Scientist: The target is a bacterial NIL domain-containing protein, possibly just one domain of it: MLRKKVELIFPERLIKEPVIYQVGKKFRVVTNIFRADVNESKGWVILELDGEQEEIDKSIQYLKALGIEVKELED

The starting antibody Fv is: VH: EVQLVESGGGLVQPGGSLRLSCAASGFTSSVLDMHWVRQAPGKGLEWLGEIIMGIGITDYADSVKGRFTISADTSKNTAYLQMNSLRAEDTAVYYCAREGEGSVLEYFAYWGQGTLVTVSS VL: DIQMTQSPSSLSASVGDRVTITCRASQDIKFDLAWYQQKPGKAPKLLIYSASNLQSGVPSRFSGSGSGTDFTLTISSLQPEDFATYYCQQGLSSPLTFGQGTKVEIK

In silico complex, binder last:
Amino acid sequence: MLRKKVELIFPERLIKEPVIYQVGKKFRVVTNIFRADVNESKGWVILELDGEQEEIDKSIQYLKALGIEVKELED
Amino acid sequence: EVQLVESGGGLVQPGGSLRLSCAASGFTSSVLDMHWVRQAPGKGLEWLGEIIMGIGITDYADSVKGRFTISADTSKNTAYLQMNSLRAEDTAVYYCAREGEGSVLEYFAYWGQGTLVTVSS
Amino acid sequence: DIQMTQSPSSLSASVGDRVTITCRASQDIKFDLAWYQQKPGKAPKLLIYSASNLQSGVPSRFSGSGSGTDFTLTISSLQPEDFATYYCQQGLSSPLTFGQGTKVEIK
């Protein structure tokens, strides 16, 4: 089990969609929201993905494919 | 306007193979799932699997895992269902289906007309 | 796997009747439930998504309710075009699963 933090920038069309919920449903990862700043036009989230490397990678691919800007964080 | 059209159904012997196509028009999202659902004669609906268009991630029902493969050609807006080691119980109408526009939730707003696959000696 | 059980398996009703169909999930599926109508020889048609949201173009006599494990589709005043088979479907987890169907027949 690995933990990966990602910075997410949501486009307006996805603000009202349950994207983070869907990630945890589609992939075998646990999602943890560390920080969020969301309004009607923008969403910025620091999300932790907890799971096997393959499932984390699929989650990131899915998020990018939806049009979400994803920056992988290190610390 | 989104339309889904299945093709490739027909008569095939047990143990045989068949490839179905689902052609989408108006399909523009690389992240929209394409699903395959079948219905045996006089029976209910059975989800078979999905592909996330554009990135190629797939998932399958246990009943077909290892025998069926879903793929896509995004340049043609087409998904495929490759069916191998066919059995009589695979006889069904095969549908492709897609979620509502802009939705990430898994409910099927768009369906093709279906294509019949008959597996018989 | 999440099993979806519909009740009844079939029913007979007259035009103008209020019809109620239930769907029970084997575990909590939140609001991740859809209802479909299917006529013979046709593909299913989406009626309700997320348990209670009416799909565009679907008559307002159709409504859905419920959450968790127990869900209901209601047709407030049955019309001739509503004689069909109805299916529920959970969207919470793979494999996606459907109820066995409820056939609504003319009395």

What does the site look like?

Colleague: It is mostly helical. One stretch offers Tyr21, Gln22, Lys25 and Lys26, flanked by loop residues Glu17, Pro18 and Phe27. Another offers Lys58, Gln61, Tyr62, Ala65 and Leu66. Target residues go unprefixed, while H: and L: mark the antibody's heavy and light chains, each numbered sequentially. All structures and binding changes here are computed, not measured.

Scientist: What do you predict for complex formation with H:p.Val31Leu and H:p.Ile55Gln?

Colleague: It is predicted to be strongly disfavoured. H:Val31 in CDR-H1 rests against Ala65 and Leu66, and H:Ile55 in CDR-H2 against Gln61. The mutant has no reliable placement on the target. Extra bulk or lost hydrophobic contact could be responsible, so the starting design remains the incumbent.

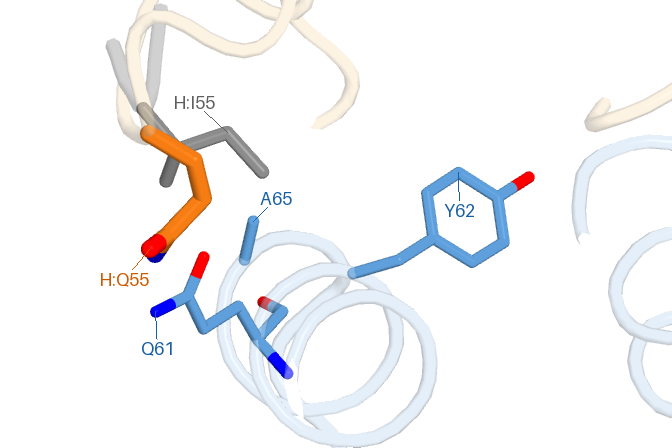
H:p.Ile55Gln near Gln61, Tyr62 and Ala65, with the old side chain gray, the new one orange and target residues blue. In every panel, a dashed line is a polar contact in that particular model; only those that persist from model to model count as bonds in the text.

Scientist: Would L:p.Ser94Thr hurt how it sticks?

Colleague: No, the model sees no real effect. Neither side chain at this CDR-L3 position keeps in contact with the target. A hydrogen bond appears between H:Glu106 and Gln22, but the incumbent stays.

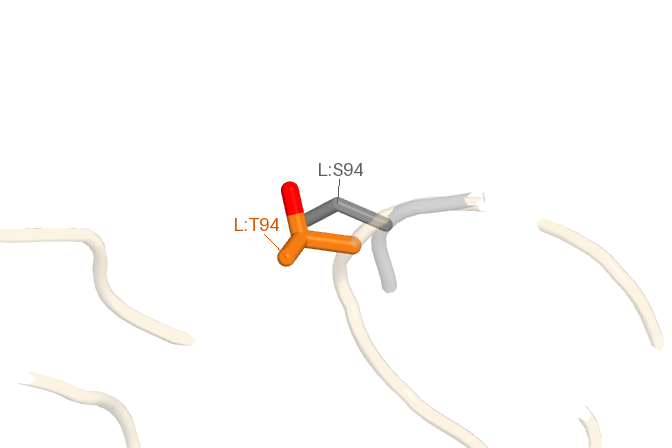
L:p.Ser94Thr, with no target residue close enough to draw.

Scientist: Up, down or flat: binding after H:p.Ile57Phe?

Colleague: Down, by prediction. In CDR-H2, isoleucine lies against Phe27 and Lys58. The ring keeps Phe27 but trades Lys58 for Lys26, while H:Ile55 also reaches Phe27. A branched aliphatic shape may fit better here, and isoleucine stays.

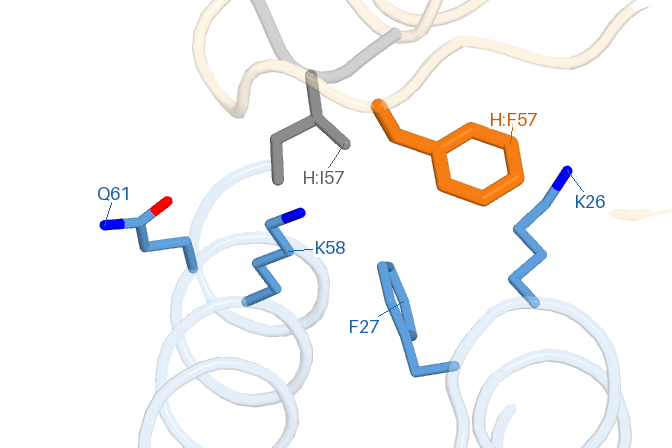
H:p.Ile57Phe beside Lys26, Phe27, Lys58 and Gln61.

Scientist: What is the forecast for H:p.Val104His?

Colleague: Complex formation is predicted to be disfavoured. This CDR-H3 valine nestles among Pro18, Val19, Gln22 and Leu66, its backbone hydrogen-bonding to Glu17 and Gln22. With histidine, the model cannot settle on a binding position. The ring is probably too large and polar for this mostly hydrophobic spot, so valine stays.

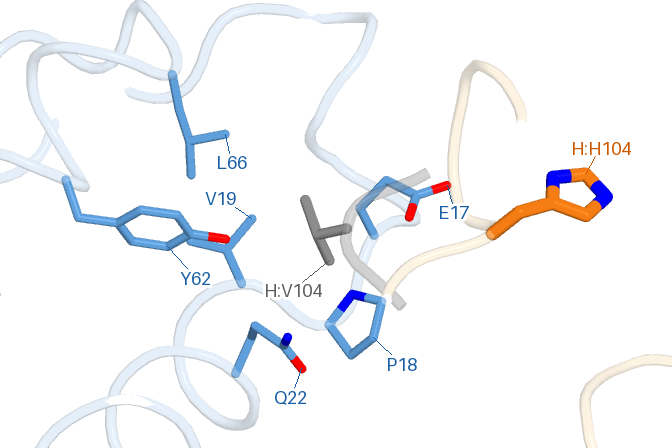
H:p.Val104His laid onto the earlier design's pose, among Glu17, Pro18, Val19, Gln22, Tyr62 and Leu66.

Scientist: Would H:p.Gly54Gln, H:p.Ser103Thr and L:p.Asp32Glu together hurt?

Colleague: No, they are predicted to help, and this becomes the incumbent. H:Gln54 brushes Ala65, where glycine had no lasting contact. H:Thr103 hydrogen-bonds to Glu17, which serine only grazed. In CDR-L1, the longer L:Glu32 keeps aspartate's hydrogen bond to Tyr21 and salt bridge with Lys25, and also leans against Tyr21. Any of the three could contribute.

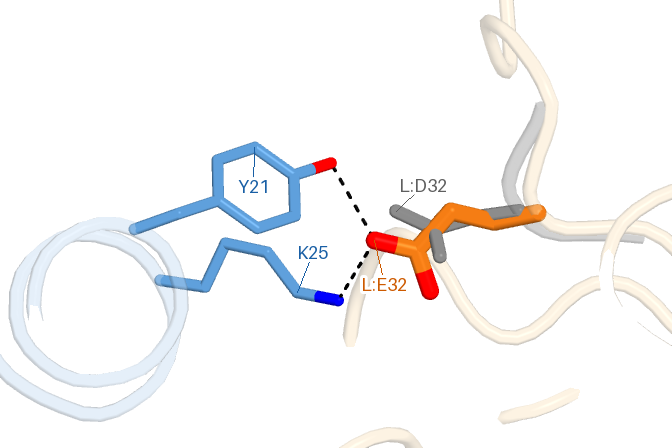
L:p.Asp32Glu with Tyr21 and Lys25.

Scientist: Which way does binding go with H:p.Glu106Leu, L:p.Phe31Ile and L:p.Glu32Val?

Colleague: Far down in the prediction, with no dependable pose, so the incumbent holds. L:Phe31 only skims Tyr21, but H:Glu106 in CDR-H3 pairs with Lys26, and L:Glu32 with Lys25. Hydrophobic replacements cannot form those salt bridges, which plausibly explains the fall.

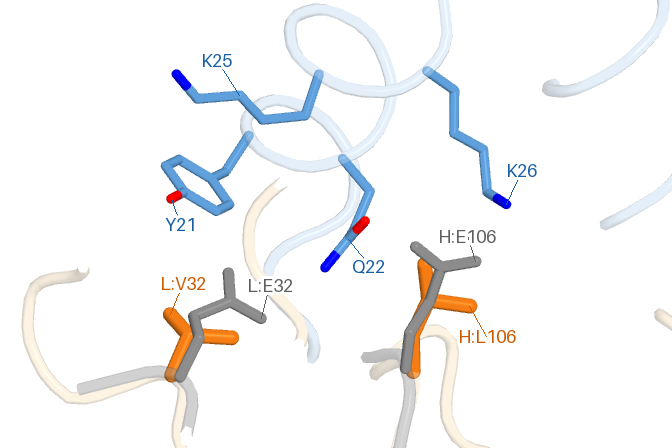
H:p.Glu106Leu and L:p.Glu32Val near Tyr21, Gln22, Lys25 and Lys26.

Scientist: How does complex formation fare with H:p.Asp33Leu?

Colleague: It is predicted to be favoured, giving a new incumbent. This CDR-H1 aspartate forms a salt bridge with Lys26, which leucine hardly reaches. H:Ile52 also loses Lys26 and Tyr62, and H:Ile55 loses Tyr62, so the contacts don't explain the gain. Perhaps, with H:Glu50 and H:Glu106 already serving Lys26, another acid costs more to shield from water than it returns.

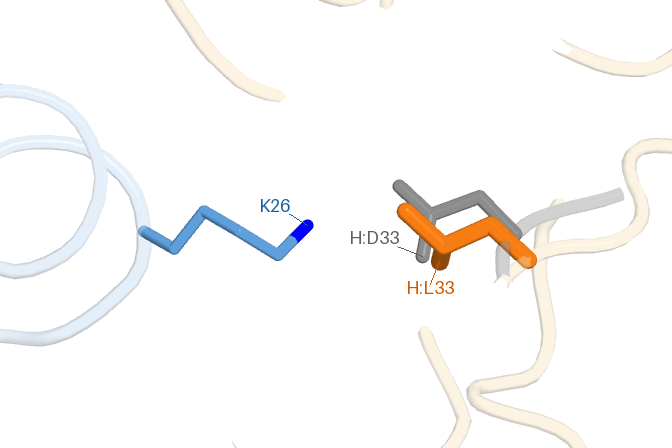
H:p.Asp33Leu beside Lys26.

Scientist: Would H:p.Ile57Val with H:p.Glu106Thr weaken binding?

Colleague: Yes, it's predicted to hurt, and neither is kept. Valine preserves the contact with Lys58, but threonine gives up the Lys26 salt bridge and merely brushes Gln22. The lost charge is the likelier cause, though it isn't isolated.

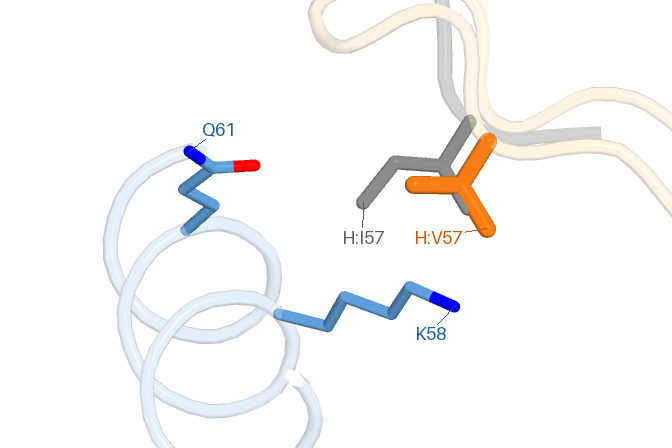
H:p.Ile57Val near Lys58 and Gln61.

Scientist: Up, down or flat for H:p.Leu33Ala?

Colleague: Predicted down, so leucine stays. Its faint contact with Lys26 disappears, although H:Ile52 regains Tyr62. Alanine is uncharged too, so leucine presumably offers something more, perhaps filling space that supports the neighbouring loops.

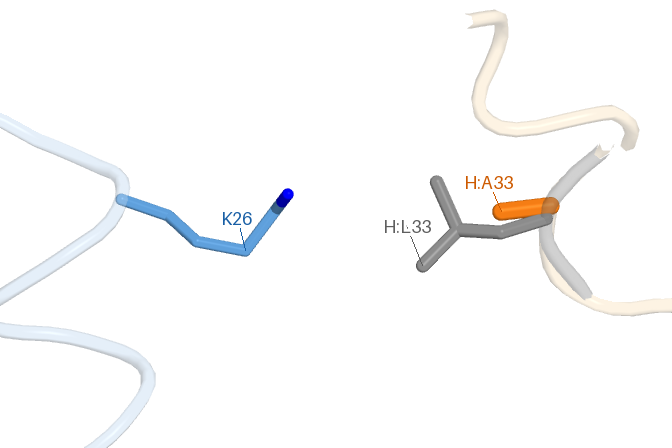
H:p.Leu33Ala near Lys26.

Scientist: What do you expect from H:p.Leu105Gln and H:p.Glu106Leu?

Colleague: Complex formation is predicted to be disfavoured, leaving the incumbent in place. H:Gln105 meets Pro18 as leucine did, but H:Leu106 exchanges the Lys26 salt bridge for a glancing touch on Gln22. A new backbone hydrogen bond from L:Leu92 to Lys25 apparently cannot compensate.

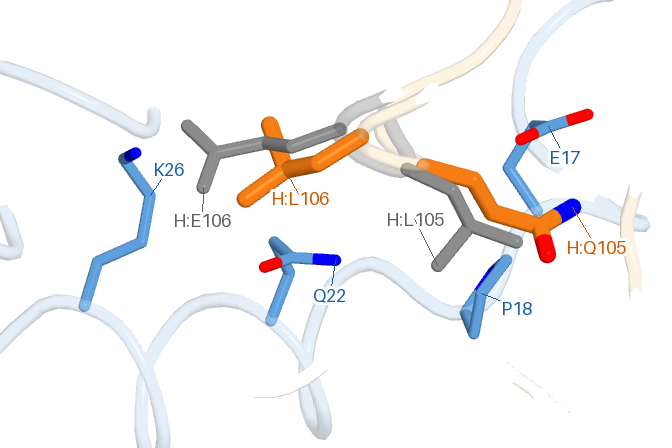
H:p.Leu105Gln and H:p.Glu106Leu with Glu17, Pro18, Gln22 and Lys26.

Scientist: Would H:p.Leu32Ser plus H:p.Glu106Lys hurt?

Colleague: Yes, they are predicted to hurt badly, and both are dropped. No trustworthy pose emerges. H:Leu32 in CDR-H1 covers Ala65 and Leu66, a hydrophobic patch that small, polar serine likely suits poorly. H:Lys106 also puts a positive charge where an acid paired with Lys26, inviting repulsion.

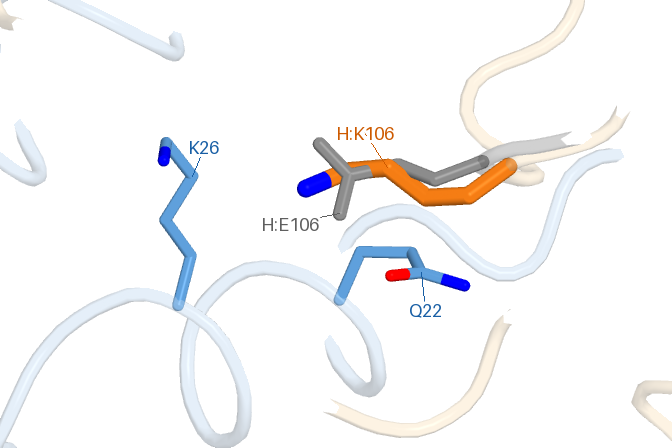
H:p.Glu106Lys near Gln22 and Lys26.

Scientist: And the direction for H:p.Ile55Tyr with H:p.Ile57Thr?

Colleague: Down, says the model, so the incumbent stands. Tyrosine extends from Gln61 to Lys64 and Ala65, threonine keeps Lys58 and adds a hydrogen bond to Gln61, and H:Ile52 recovers Tyr62. However, L:Glu32 no longer leans against Tyr21. The contacts give no clear explanation, though these CDR-H2 positions may prefer aliphatic side chains.

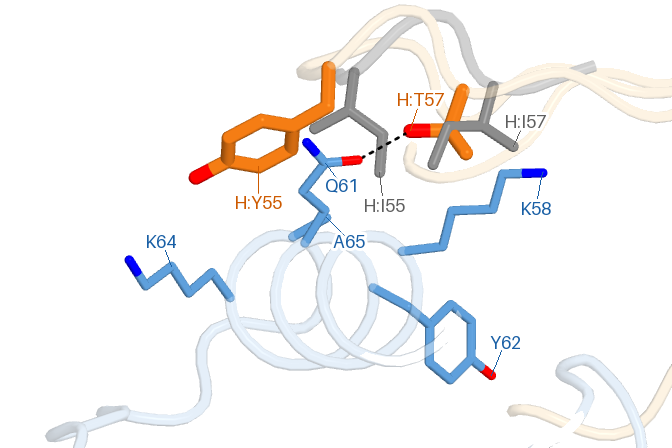
H:p.Ile55Tyr and H:p.Ile57Thr with Lys58, Gln61, Tyr62, Lys64 and Ala65.

Scientist: What is the prediction for H:p.Leu32Val and H:p.Ile55Val?

Colleague: Complex formation is predicted to be favoured, and this takes over as incumbent. H:Val32 retains Ala65 and Leu66, and H:Val55 retains Gln61. Meanwhile H:Ile52 gains Tyr62 and H:Ile57 gains Gln61. Trimming these side chains while keeping them hydrophobic may let the loops sit closer to the helix.

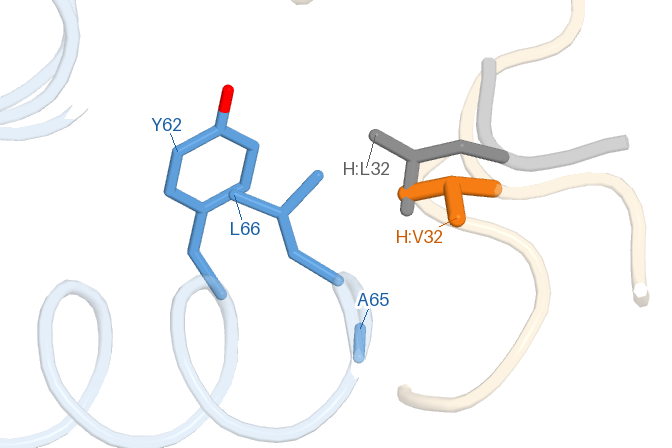
H:p.Leu32Val beside Tyr62, Ala65 and Leu66.

Scientist: Would H:p.Val32Ala with H:p.Leu33Phe hurt its grip?

Colleague: Yes, severely in the prediction, so neither is adopted. Alanine loses Leu66 and scarcely meets Ala65. Phenylalanine reaches Tyr62 and Leu66, whereas leucine just grazed Lys26, and H:Gln54 loses its contact with Ala65. Alanine may be too small, the ring may wedge the loops away, or both.

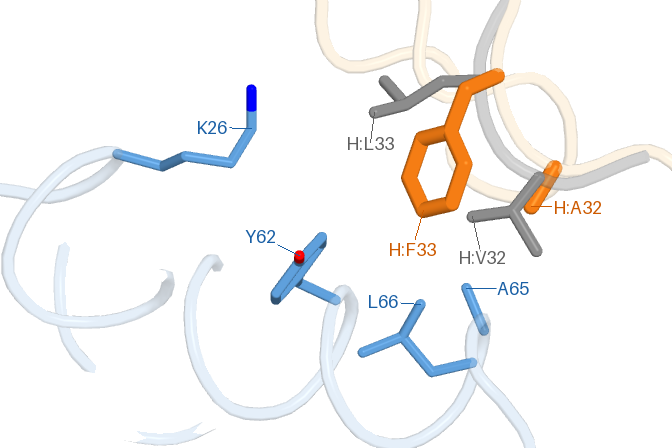
H:p.Val32Ala and H:p.Leu33Phe with Lys26, Tyr62, Ala65 and Leu66.

Scientist: Up, down or flat after H:p.Gly100Glu and L:p.Leu92Ala?

Colleague: Up, as modelled, making a new incumbent. H:Glu100, like glycine, has no persistent target contact, and L:Ala92 in CDR-L3 loosens leucine's contact with Lys25. The gains are in CDR-H3: H:Thr103 swaps its Glu17 hydrogen bond for close packing, H:Val104 also presses against Glu17, and H:Leu105 reaches Tyr21. The loop may be settling differently, but neither mutation can take sole credit.

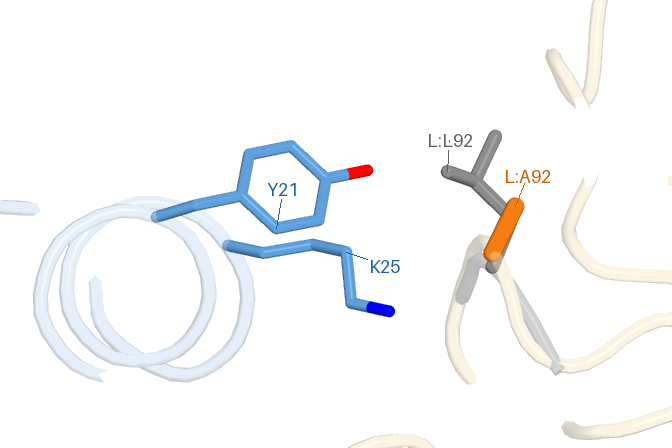
L:p.Leu92Ala near Tyr21 and Lys25.

Scientist: What happens to complex formation with H:p.Gly102Ser and L:p.Gly91Glu?

Colleague: It is predicted to be essentially unaffected, so the incumbent stays. H:Ser102 skims Arg13 and Glu17, much as glycine does. L:Glu91 keeps the backbone hydrogen bond to Lys25 and adds a salt bridge. L:Lys30 gains a hydrogen bond to Tyr21 and H:Thr103 regains its bond to Glu17, but CDR-H3's newly acquired packing is lost. These changes may cancel.

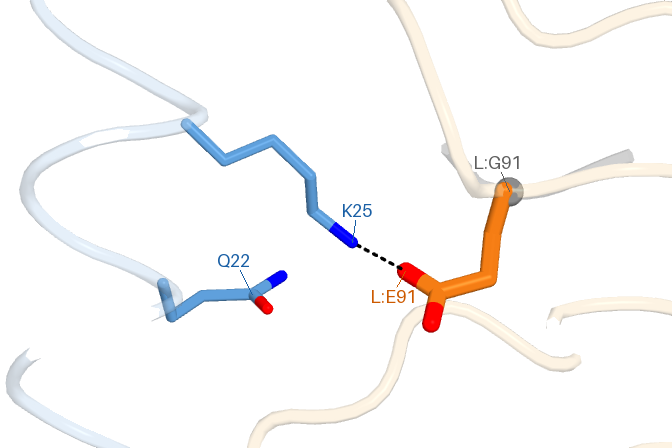
L:p.Gly91Glu beside Gln22 and Lys25.

Scientist: Which design is best overall?

Colleague: The incumbent, with a confidently modelled interface and far better predicted binding than the start. It carries H:p.Leu32Val, H:p.Asp33Leu, H:p.Gly54Gln, H:p.Ile55Val, H:p.Gly100Glu, H:p.Ser103Thr, L:p.Asp32Glu and L:p.Leu92Ala.

Its sequence is: VH: EVQLVESGGGLVQPGGSLRLSCAASGFTSSVVLMHWVRQAPGKGLEWLGEIIMQVGITDYADSVKGRFTISADTSKNTAYLQMNSLRAEDTAVYYCAREEEGTVLEYFAYWGQGTLVTVSS VL: DIQMTQSPSSLSASVGDRVTITCRASQDIKFELAWYQQKPGKAPKLLIYSASNLQSGVPSRFSGSGSGTDFTLTISSLQPEDFATYYCQQGASSPLTFGQGTKVEIK

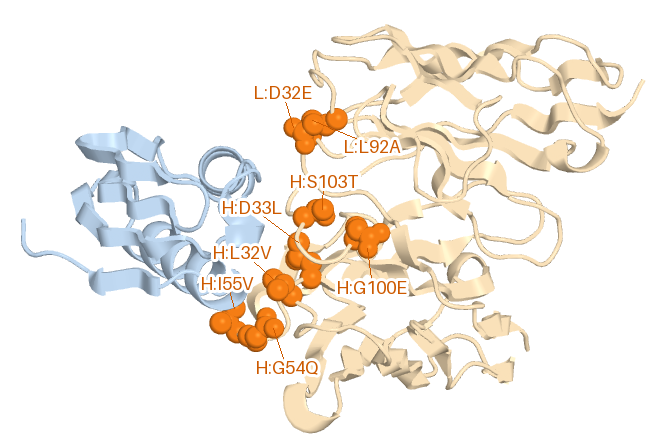
The whole final complex, with the target pale blue, the binder pale orange and side chains that differ from the start as orange spheres.

Scientist: So what does this target want from a binder?

Colleague: The predictions favour a compact hydrophobic anchor, H:Val104, among Pro18, Val19 and Leu66, with its backbone bonded to Glu17 and Gln22 and H:Leu105 alongside. Along the helix from Lys58 to Leu66, they favour modest aliphatic side chains: H:Val32, H:Ile52, H:Val55 and H:Ile57.

The central lysines are met by acids, Lys25 by L:Glu32 and Lys26 by H:Glu50 and H:Glu106. Every design replacing H:Glu106 fares worse, though each carries other mutations too. Yet more salt bridges need not help, since H:Leu33 is preferred to aspartate.

The predictions argue against rings in place of H:Val104 or H:Ile57 and against shrinking H:Leu33 to alanine. Less directly, they also discourage very small residues in place of H:Val32 and removing the acids H:Glu106 and L:Glu32.